Minibinder variants against a Nudix hydrolase domain

This site mixes nonpolar side chains, charged groups and exposed backbone, so a binder has to cover oily surface while compensating polar groups for the water they lose. The target was a Nudix hydrolase domain-containing protein from Alphaproteobacteria, and the binder was a 64-residue minibinder.

Target sequence: MPVPQFGEPGLEGPYPDRPAAFAVIAHEGLIAVVEVDRRDRGLVVDLPGGGIDPGETAVEAAARECGEEAGLVVRVAARPFARADHFYLHNDDVVRNTRGQFFAATMTGEDPALKIEPDHHLRWIAPDEAVRRLDRDSHAWAVAVWLRLREREGTASSAP

Starting binder sequence: MDEFDEELLQIILENRDDPERALELMDELFKKFGISKKIGEYFKALYRAMVERGRKGIKKFREE

Predicted complex (target, then binder):
């Protein structure tokens, strides 16, 4: 399946690839996002997630990042529901092509001790708000896809 | 990503300079795939936010 490319590269390339995993976590009709306090850009709103460490699976990375950024304990689906690449300017002023995998995930608990990112702030927001507020278009797109897939599952489950 | 997702993103890609046309084509696509009004509004809200921020959608597809 083709993988969409989001974001604007600069004039110079190539940009380093950054394999990454992100989670869509729904709880009581709301979706988890993280507000990131970027000194050069103000508040940036992203899905929880980040780079996949060496020796780590994408599922493991998504779960770890949910803890580190949001203090959430999650069960991550075994396979991503979507993939997208995104040219993105990171905090170190390096543009990378983030090769994102997006997973549905379920919150199973909260553990503040997992949270190590002081500039990331968990928010629970309505799905339509998430689609409008997520600063990475690939993240907003992933949420819209996730919402469509959930609606189809609910319809199929209730259909004769 | 399925066929609906691919066709949606292709509409955005092919109509980068004509957002009004892209929105018209999205409505036709929603009818073609039986997309509910609620879900269609999520995708149009996404697209309008991209346009409002000065972004023209995706740049290309990569083969996986």
């Amino acid at each position: 399946m083709p993988v969409p490319q989001f974001g604007e590269p600069g004039l110079e390339g190539p940009y380093p690839d950054r394999p990454a995993a992100f989670a869509v976590i729904a709880h009581e009709g709301l979706i988890a996002v993280v507000e990131v306090d970027r000194r050069d850009r103000g508040l940036v709103v992203d899905l929880p997630g980040g780079g996949i460490d060496p020796g780590e699976t994408a599922v493991e990375a998504a779960a770890r990042e949910c803890g580190e950024e949001a203090g959430l304990v999650v069960r991550v689906a075994a396979r991503p529901f979507a993939r997208a690449d995104h040219f993105y300017l990171h905090n170190d002023d390096v543009v990378r092509n983030t090769r994102g995998q997006f997973f549905a995930a379920t919150m199973t608990g909260e553990d503040p001790a997992l949270k190590i990112e002081p500039d990331h702030h968990l928010r629970w927001i309505a799905p339509d708000e998430a689609v409008r507020r997520l600063d990475r278009d690939s993240h907003a797109w992933a949420v819209a896809v996730w919402l469509r897939l959930r609606e189809r599952e609910g319809t199929a489950s209730s259909a004769p | 990503m399925d066929e609906f997702d691919e066709e949606l993103l292709q509409i955005i890609l092919e109509n980068r300079d004509d957002p009004e046309r892209a929105l018209e084509l999205m409505d036709e696509l929603f009818k073609k795939f039986g997309i509910s009004k609620k879900i269609g509004e999520y995708f149009k809200a996404l697209y309008r936010a991209m346009v409002e921020r000065g972004r023209k959608g995706i740049k290309k597809f990569r083969e996986e």

All structures and outcomes here were computed from predicted interfaces, not measured.

At the start, the binder's first and third helices lay against the target helix bearing Trp141 and Arg148, while binder residues 59 to 62 formed a strand paired with target Val3 and Gln5. Each design was made from, and compared with, the baseline, meaning the best design up to that point.

1. For the Y42H/F43K variant, predicted binding was far weaker than the baseline's. In the third helix, binder Tyr42 had rested against target Asp128 and Leu147, and binder Phe43 against target Ala144, Val145 and Arg148. The variant could not be placed reliably. Lysine was probably a poor match for a nonpolar patch beside an arginine, but the two changes were not separated.

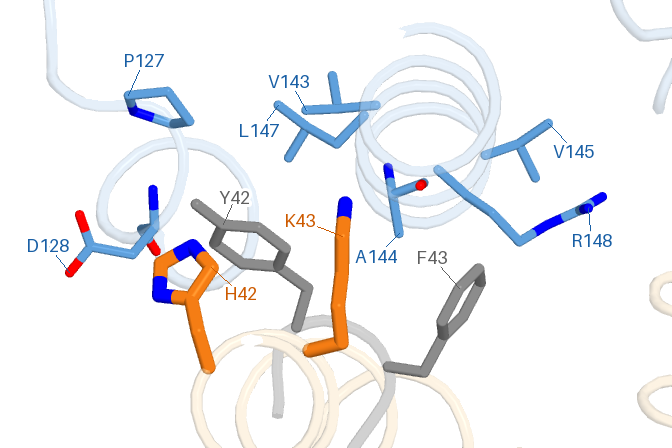
Y42H/F43K laid onto the earlier design's pose near target Asp128, Ala144, Leu147 and Arg148, with old side chains gray, new ones orange and target residues blue. The close-ups each come from a single predicted structure, whose polar contacts are dashed; the text follows the consensus of the predictions, so the two can differ.

2. What I39D did to modelled binding was weaken it sharply. Binder Ile39, in the third helix, had nestled against target Leu147, Arg148 and Glu151. Aspartate gave up that packing and put a negative charge near the glutamate, and the binder shifted. Lost nonpolar contact and charge repulsion probably both contributed.

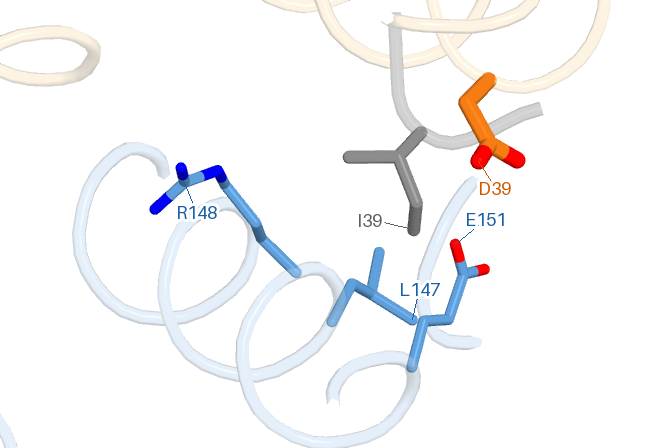
I39D beside target Leu147, Arg148 and Glu151.

3. I39Q amounted to a downgrade in predicted binding. Glutamine kept the isoleucine's neighbours and added hydrogen bonds to target Glu151 and the backbone of target Arg148. Those bonds apparently did not repay the cost of taking an amide out of water, suggesting that this position preferred a hydrocarbon side chain.

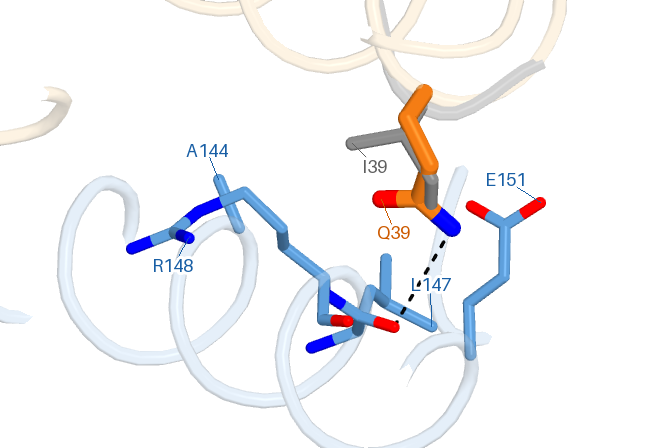
I39Q with target Ala144, Leu147, Arg148 and Glu151.

4. The R55F variant was expected to bind more strongly than the baseline, and replaced it. Binder Arg55, in a loop, had formed a salt bridge with target Asp137 and a hydrogen bond to the backbone of target Asp135. Phenylalanine only grazed Asp137, while binder Arg53 gained contact with Asp135. These contacts did not readily explain the improvement.

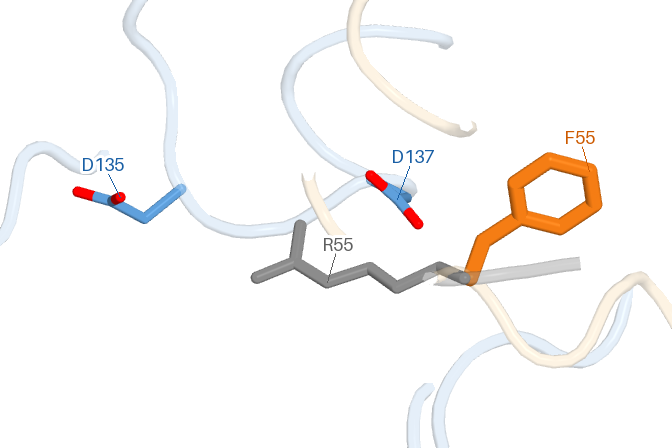
R55F near target Asp135 and Asp137.

5. The computed effect of E6D/Y42E was to weaken binding greatly, and no dependable bound arrangement emerged. Binder Glu6, in the first helix, had only brushed target Pro2, whereas binder Tyr42 had lain against target Asp128 and Leu147. Replacing that ring with an acid beside an aspartate was the likelier cause, though neither change was tried alone.

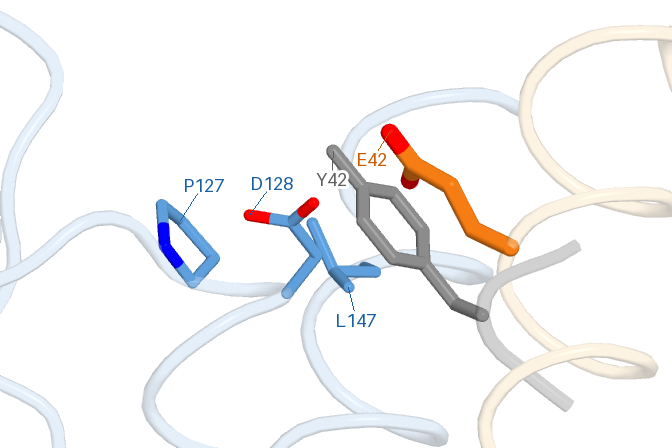
Y42E with target Pro127, Asp128 and Leu147.

6. L8F/F55R was an upgrade to predicted binding and became the baseline. In the first helix, binder Leu8 had made no consistent contact, but the larger phenylalanine reached target Trp141. Restored binder Arg55 regained its bonds to target Asp135 and Asp137, despite lying near target Arg41. This design differed from the start only by L8F, so its advantage over the start belonged to that change, plausibly through aromatic packing.

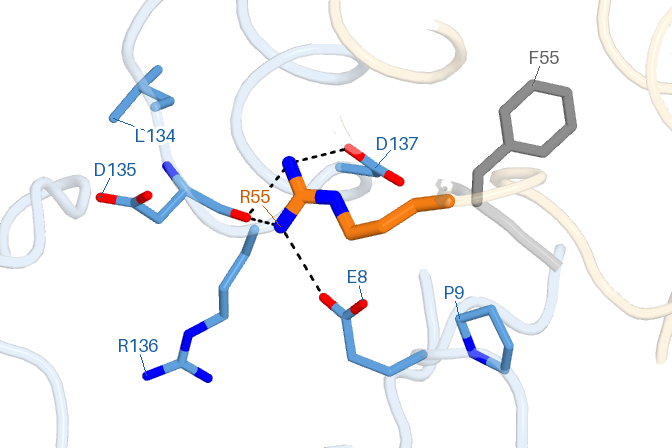
F55R among target Glu8, Asp135, Arg136 and Asp137.

7. For F4N/A45F, expected binding fell far below the baseline's. Binder Phe4, in the first helix, had leaned on target Arg148, which asparagine scarcely reached. In the third helix, binder Phe45 pressed against target Arg132, which alanine had only skimmed. Either the lost ring at position 4 or the added bulk at 45 could have been responsible.

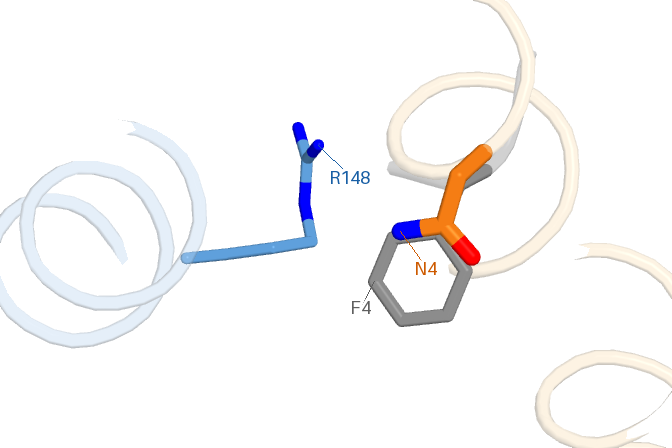
F4N beside target Arg148.

8. What F4G/R55Q did to predicted binding was weaken it. Glycine left little contact with target Arg148 and may have loosened the first helix. Binder Gln55 kept the hydrogen bond to the backbone of target Asp135 but, being neutral, lost the salt bridge to target Asp137. The share of each change was unresolved.

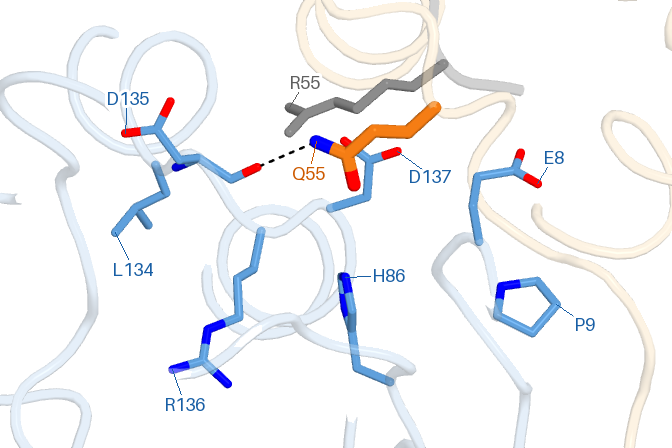
R55Q among target Glu8, Asp135, Arg136 and Asp137.

9. F4D/M50Y came out as a large downgrade to modelled binding. Binder Asp4 stayed against target Arg148 and formed a salt bridge with it. In the third helix, binder Met50 had touched target Asp137, whereas tyrosine met target Phe6. The new charge pair apparently could not offset the missing ring, the bulkier residue at 50, or both.

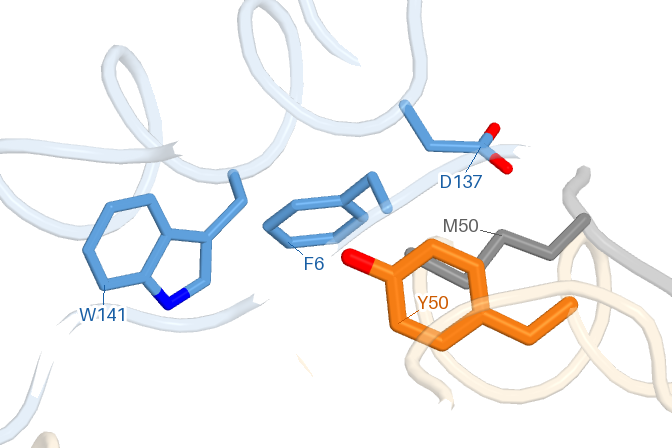
M50Y with target Phe6, Asp137 and Trp141.

10. For the F4I variant, expected binding was on par with the baseline's, and the change was not kept. Isoleucine lay against target Arg148 as phenylalanine had. This suggested that a sizeable nonpolar side chain was sufficient at binder position 4, with no need for an aromatic ring.

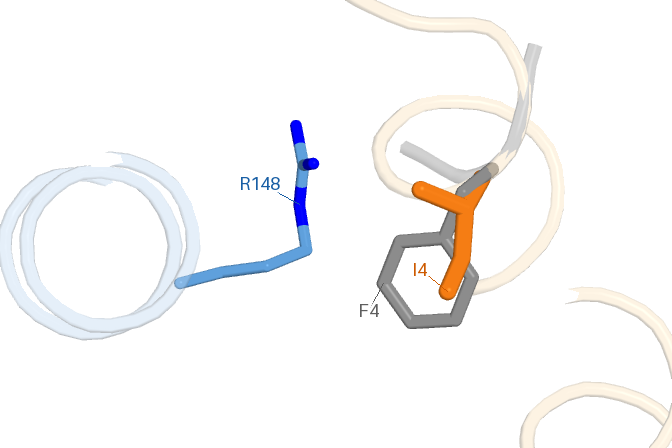
F4I beside target Arg148.

11. K59E left predicted binding about as it was and was not adopted. Binder Lys59, in the strand, had reached target Phe6 and Phe87 and formed a salt bridge with target Glu12. Glutamate lost these but kept the backbone pairing with target Gln5. Binder Lys56 took over the salt bridge, which may have compensated.

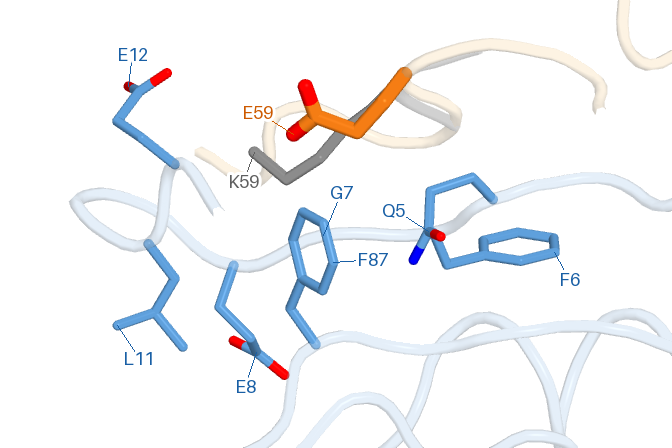
K59E with target Gln5, Phe6, Gly7, Glu12 and Phe87.

12. D5E was a neutral change for computed binding, so the baseline stood. In the first helix, both binder Asp5 and its replacement touched target Trp141 and Val145 and formed a salt bridge with target Arg148. The site seemed to have room for the extra methylene group.

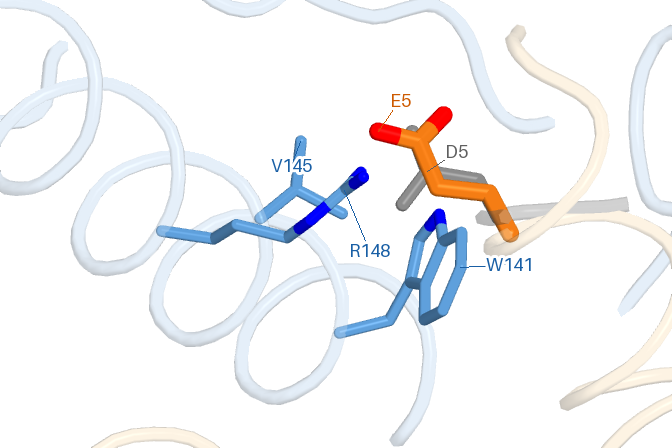
D5E against target Trp141, Val145 and Arg148.

13. The K60E variant was expected to bind about as well as the baseline, which was retained. Either residue at this strand position lay against target Gln5 and paired with its backbone. Main-chain hydrogen bonds do not require a particular side-chain charge, which probably explained the tolerance.

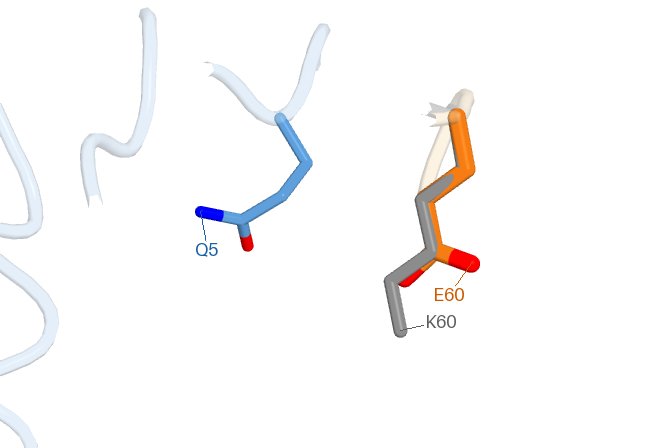
K60E beside target Gln5.

14. D5L/E6I left modelled binding essentially unchanged and was not carried forward. Binder Leu5 lost the salt bridge to target Arg148, kept its packing and additionally reached target Pro2. Binder Ile6 sat against that proline more fully than glutamate had. Added nonpolar contact may have balanced the lost charge pair.

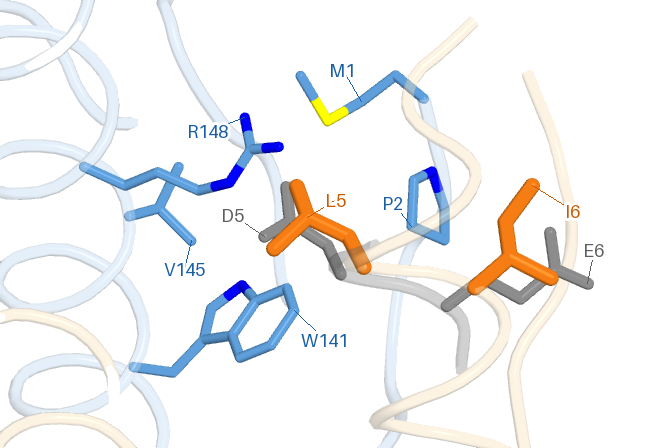
D5L/E6I with target Met1, Pro2, Trp141, Val145 and Arg148.

15. E6L/K59E counted as an upgrade to predicted binding and became the baseline. Binder Glu6 had hardly reached target Met1 and Pro2, but leucine settled against both and against target Pro4. Binder Glu59 kept the strand pairing, and binder Met1 gained a backbone hydrogen bond with target Phe81. Since K59E alone had been neutral, the gain pointed to E6L, probably because leucine suited the target's nonpolar N-terminus.

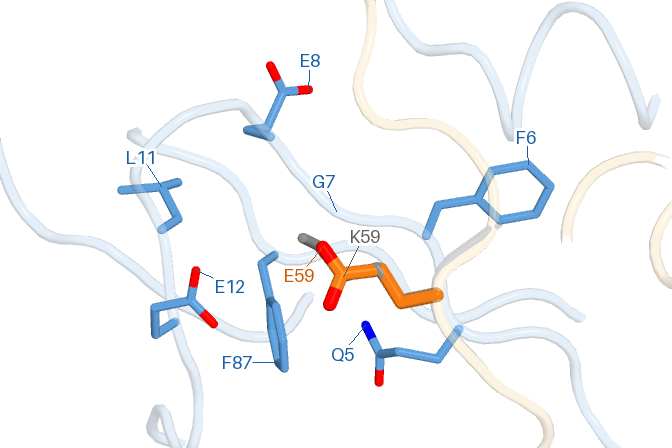
K59E near target Gln5, Gly7, Glu8 and Glu12.

16. For D5T/Q10R, binding was expected to be weaker than the baseline's. Binder Thr5 still touched target Trp141 but lost the hydrogen bond to it, the contact with target Val145 and the salt bridge to target Arg148. Binder position 10, also in the first helix, made no lasting contact before or after. D5T was thus the more plausible cause, though it was not isolated.

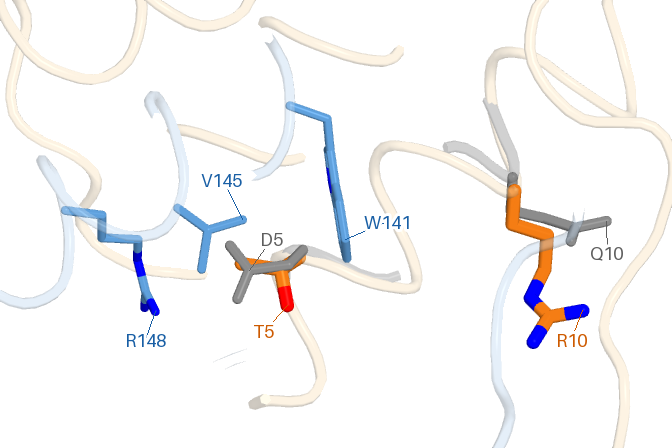
D5T/Q10R with target Trp141, Val145 and Arg148.

17. L6V/E59T did little to computed binding, and neither change was kept. The shorter binder Val6 retained target Pro2 but no longer reached target Met1 or Pro4. Binder Thr59 preserved the pairing with target Gln5 and added a hydrogen bond to its backbone. The effects may have cancelled, or both may have been small.

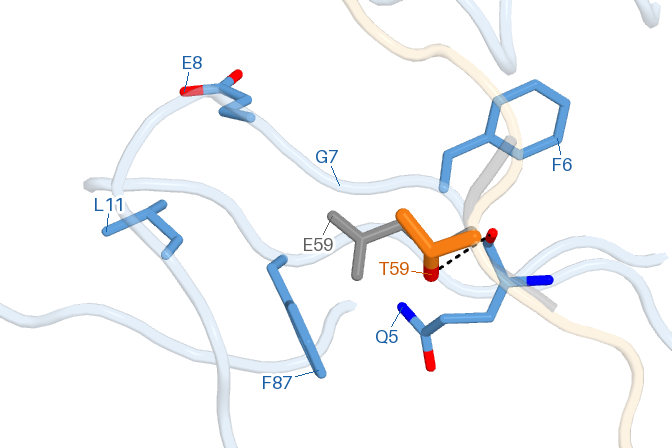
E59T near target Gln5, Phe6, Gly7 and Phe87.

18. D5S/L46F was neutral for predicted binding, leaving the baseline in place. Binder Ser5 lost the salt bridge to target Arg148 and kept only faint contacts. In the third helix, binder Phe46 covered target Ala140 and Trp141 as leucine had, and extended to target Asp137. The larger ring may have made up for the loss at position 5.

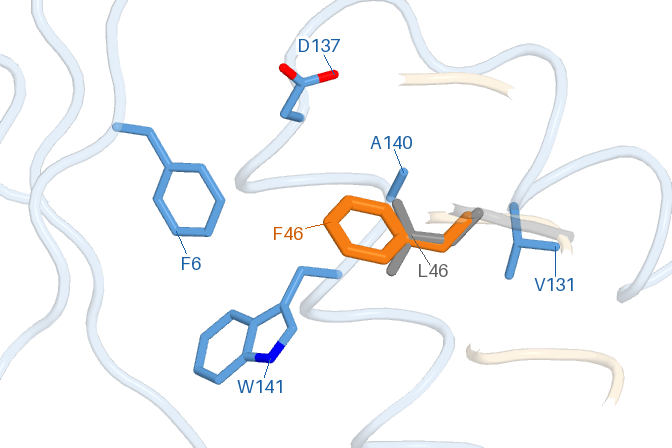
L46F among target Val131, Asp137, Ala140 and Trp141.

19. For the E59I variant, expected binding roughly matched the baseline's, so it was not adopted. Isoleucine kept the backbone pairing with target Gln5 and traded packing against target Gly7 for target Gln5, Phe6 and Phe87. As with the other residues tried at binder position 59, the backbone seemed to matter more than the side chain.

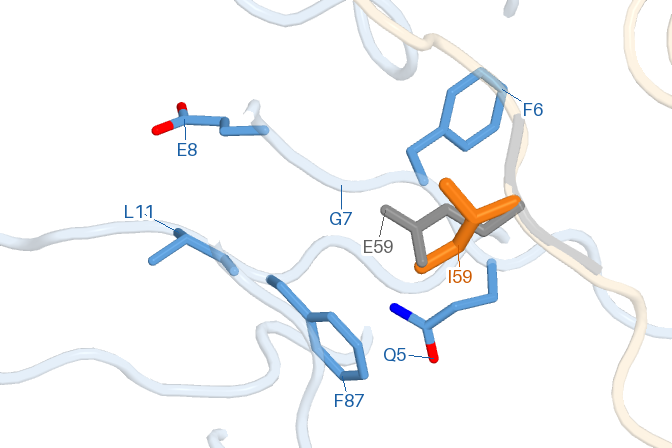
E59I near target Gln5, Phe6, Gly7 and Phe87.

The best overall was design 15, which differed from the start by E6L/L8F/K59E. Its predicted binding was far stronger than the start's, and its interface was modelled with confidence.

Final binder sequence: MDEFDLEFLQIILENRDDPERALELMDELFKKFGISKKIGEYFKALYRAMVERGRKGIEKFREE

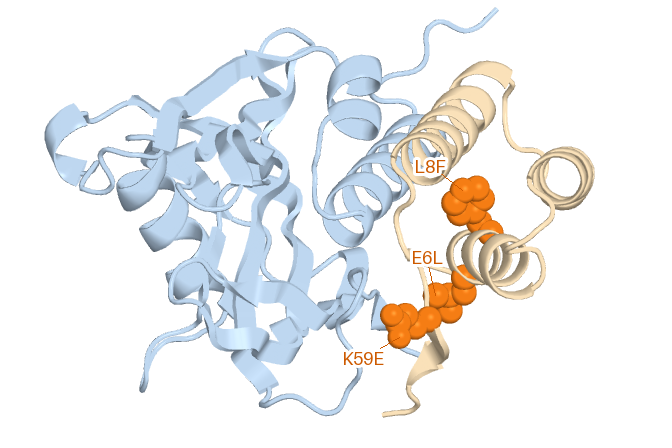
The whole final complex, with the target pale blue, the binder pale orange and the side chains of E6L/L8F/K59E as orange spheres.

The predictions favored a binder with a nonpolar helical face. In the first helix, that meant leucine at position 6 against target Met1, Pro2 and Pro4, phenylalanine at 8 against target Trp141, and phenylalanine or isoleucine at 4 against target Arg148. In the third helix, binder Ile39, Tyr42 and Phe43 covered the surface around target Ala144, Leu147 and Arg148, with a large nonpolar residue at 46 over target Ala140 and Trp141.

Polar contacts were more negotiable. Either acid at binder position 5 paired with target Arg148, and designs without that bridge held level only when they also gained nonpolar contact. Binder position 55 accepted phenylalanine as well as arginine. The binder strand stayed paired with the target backbone through charge reversals at 59 and 60.

The predictions disfavored aspartate or glutamine at binder position 39. On the less direct evidence of paired changes, they also argued against replacing the rings at 42 and 43 with charged or more polar residues, placing glycine or small polar residues at 4, and adding bulky aromatics at 45 or 50.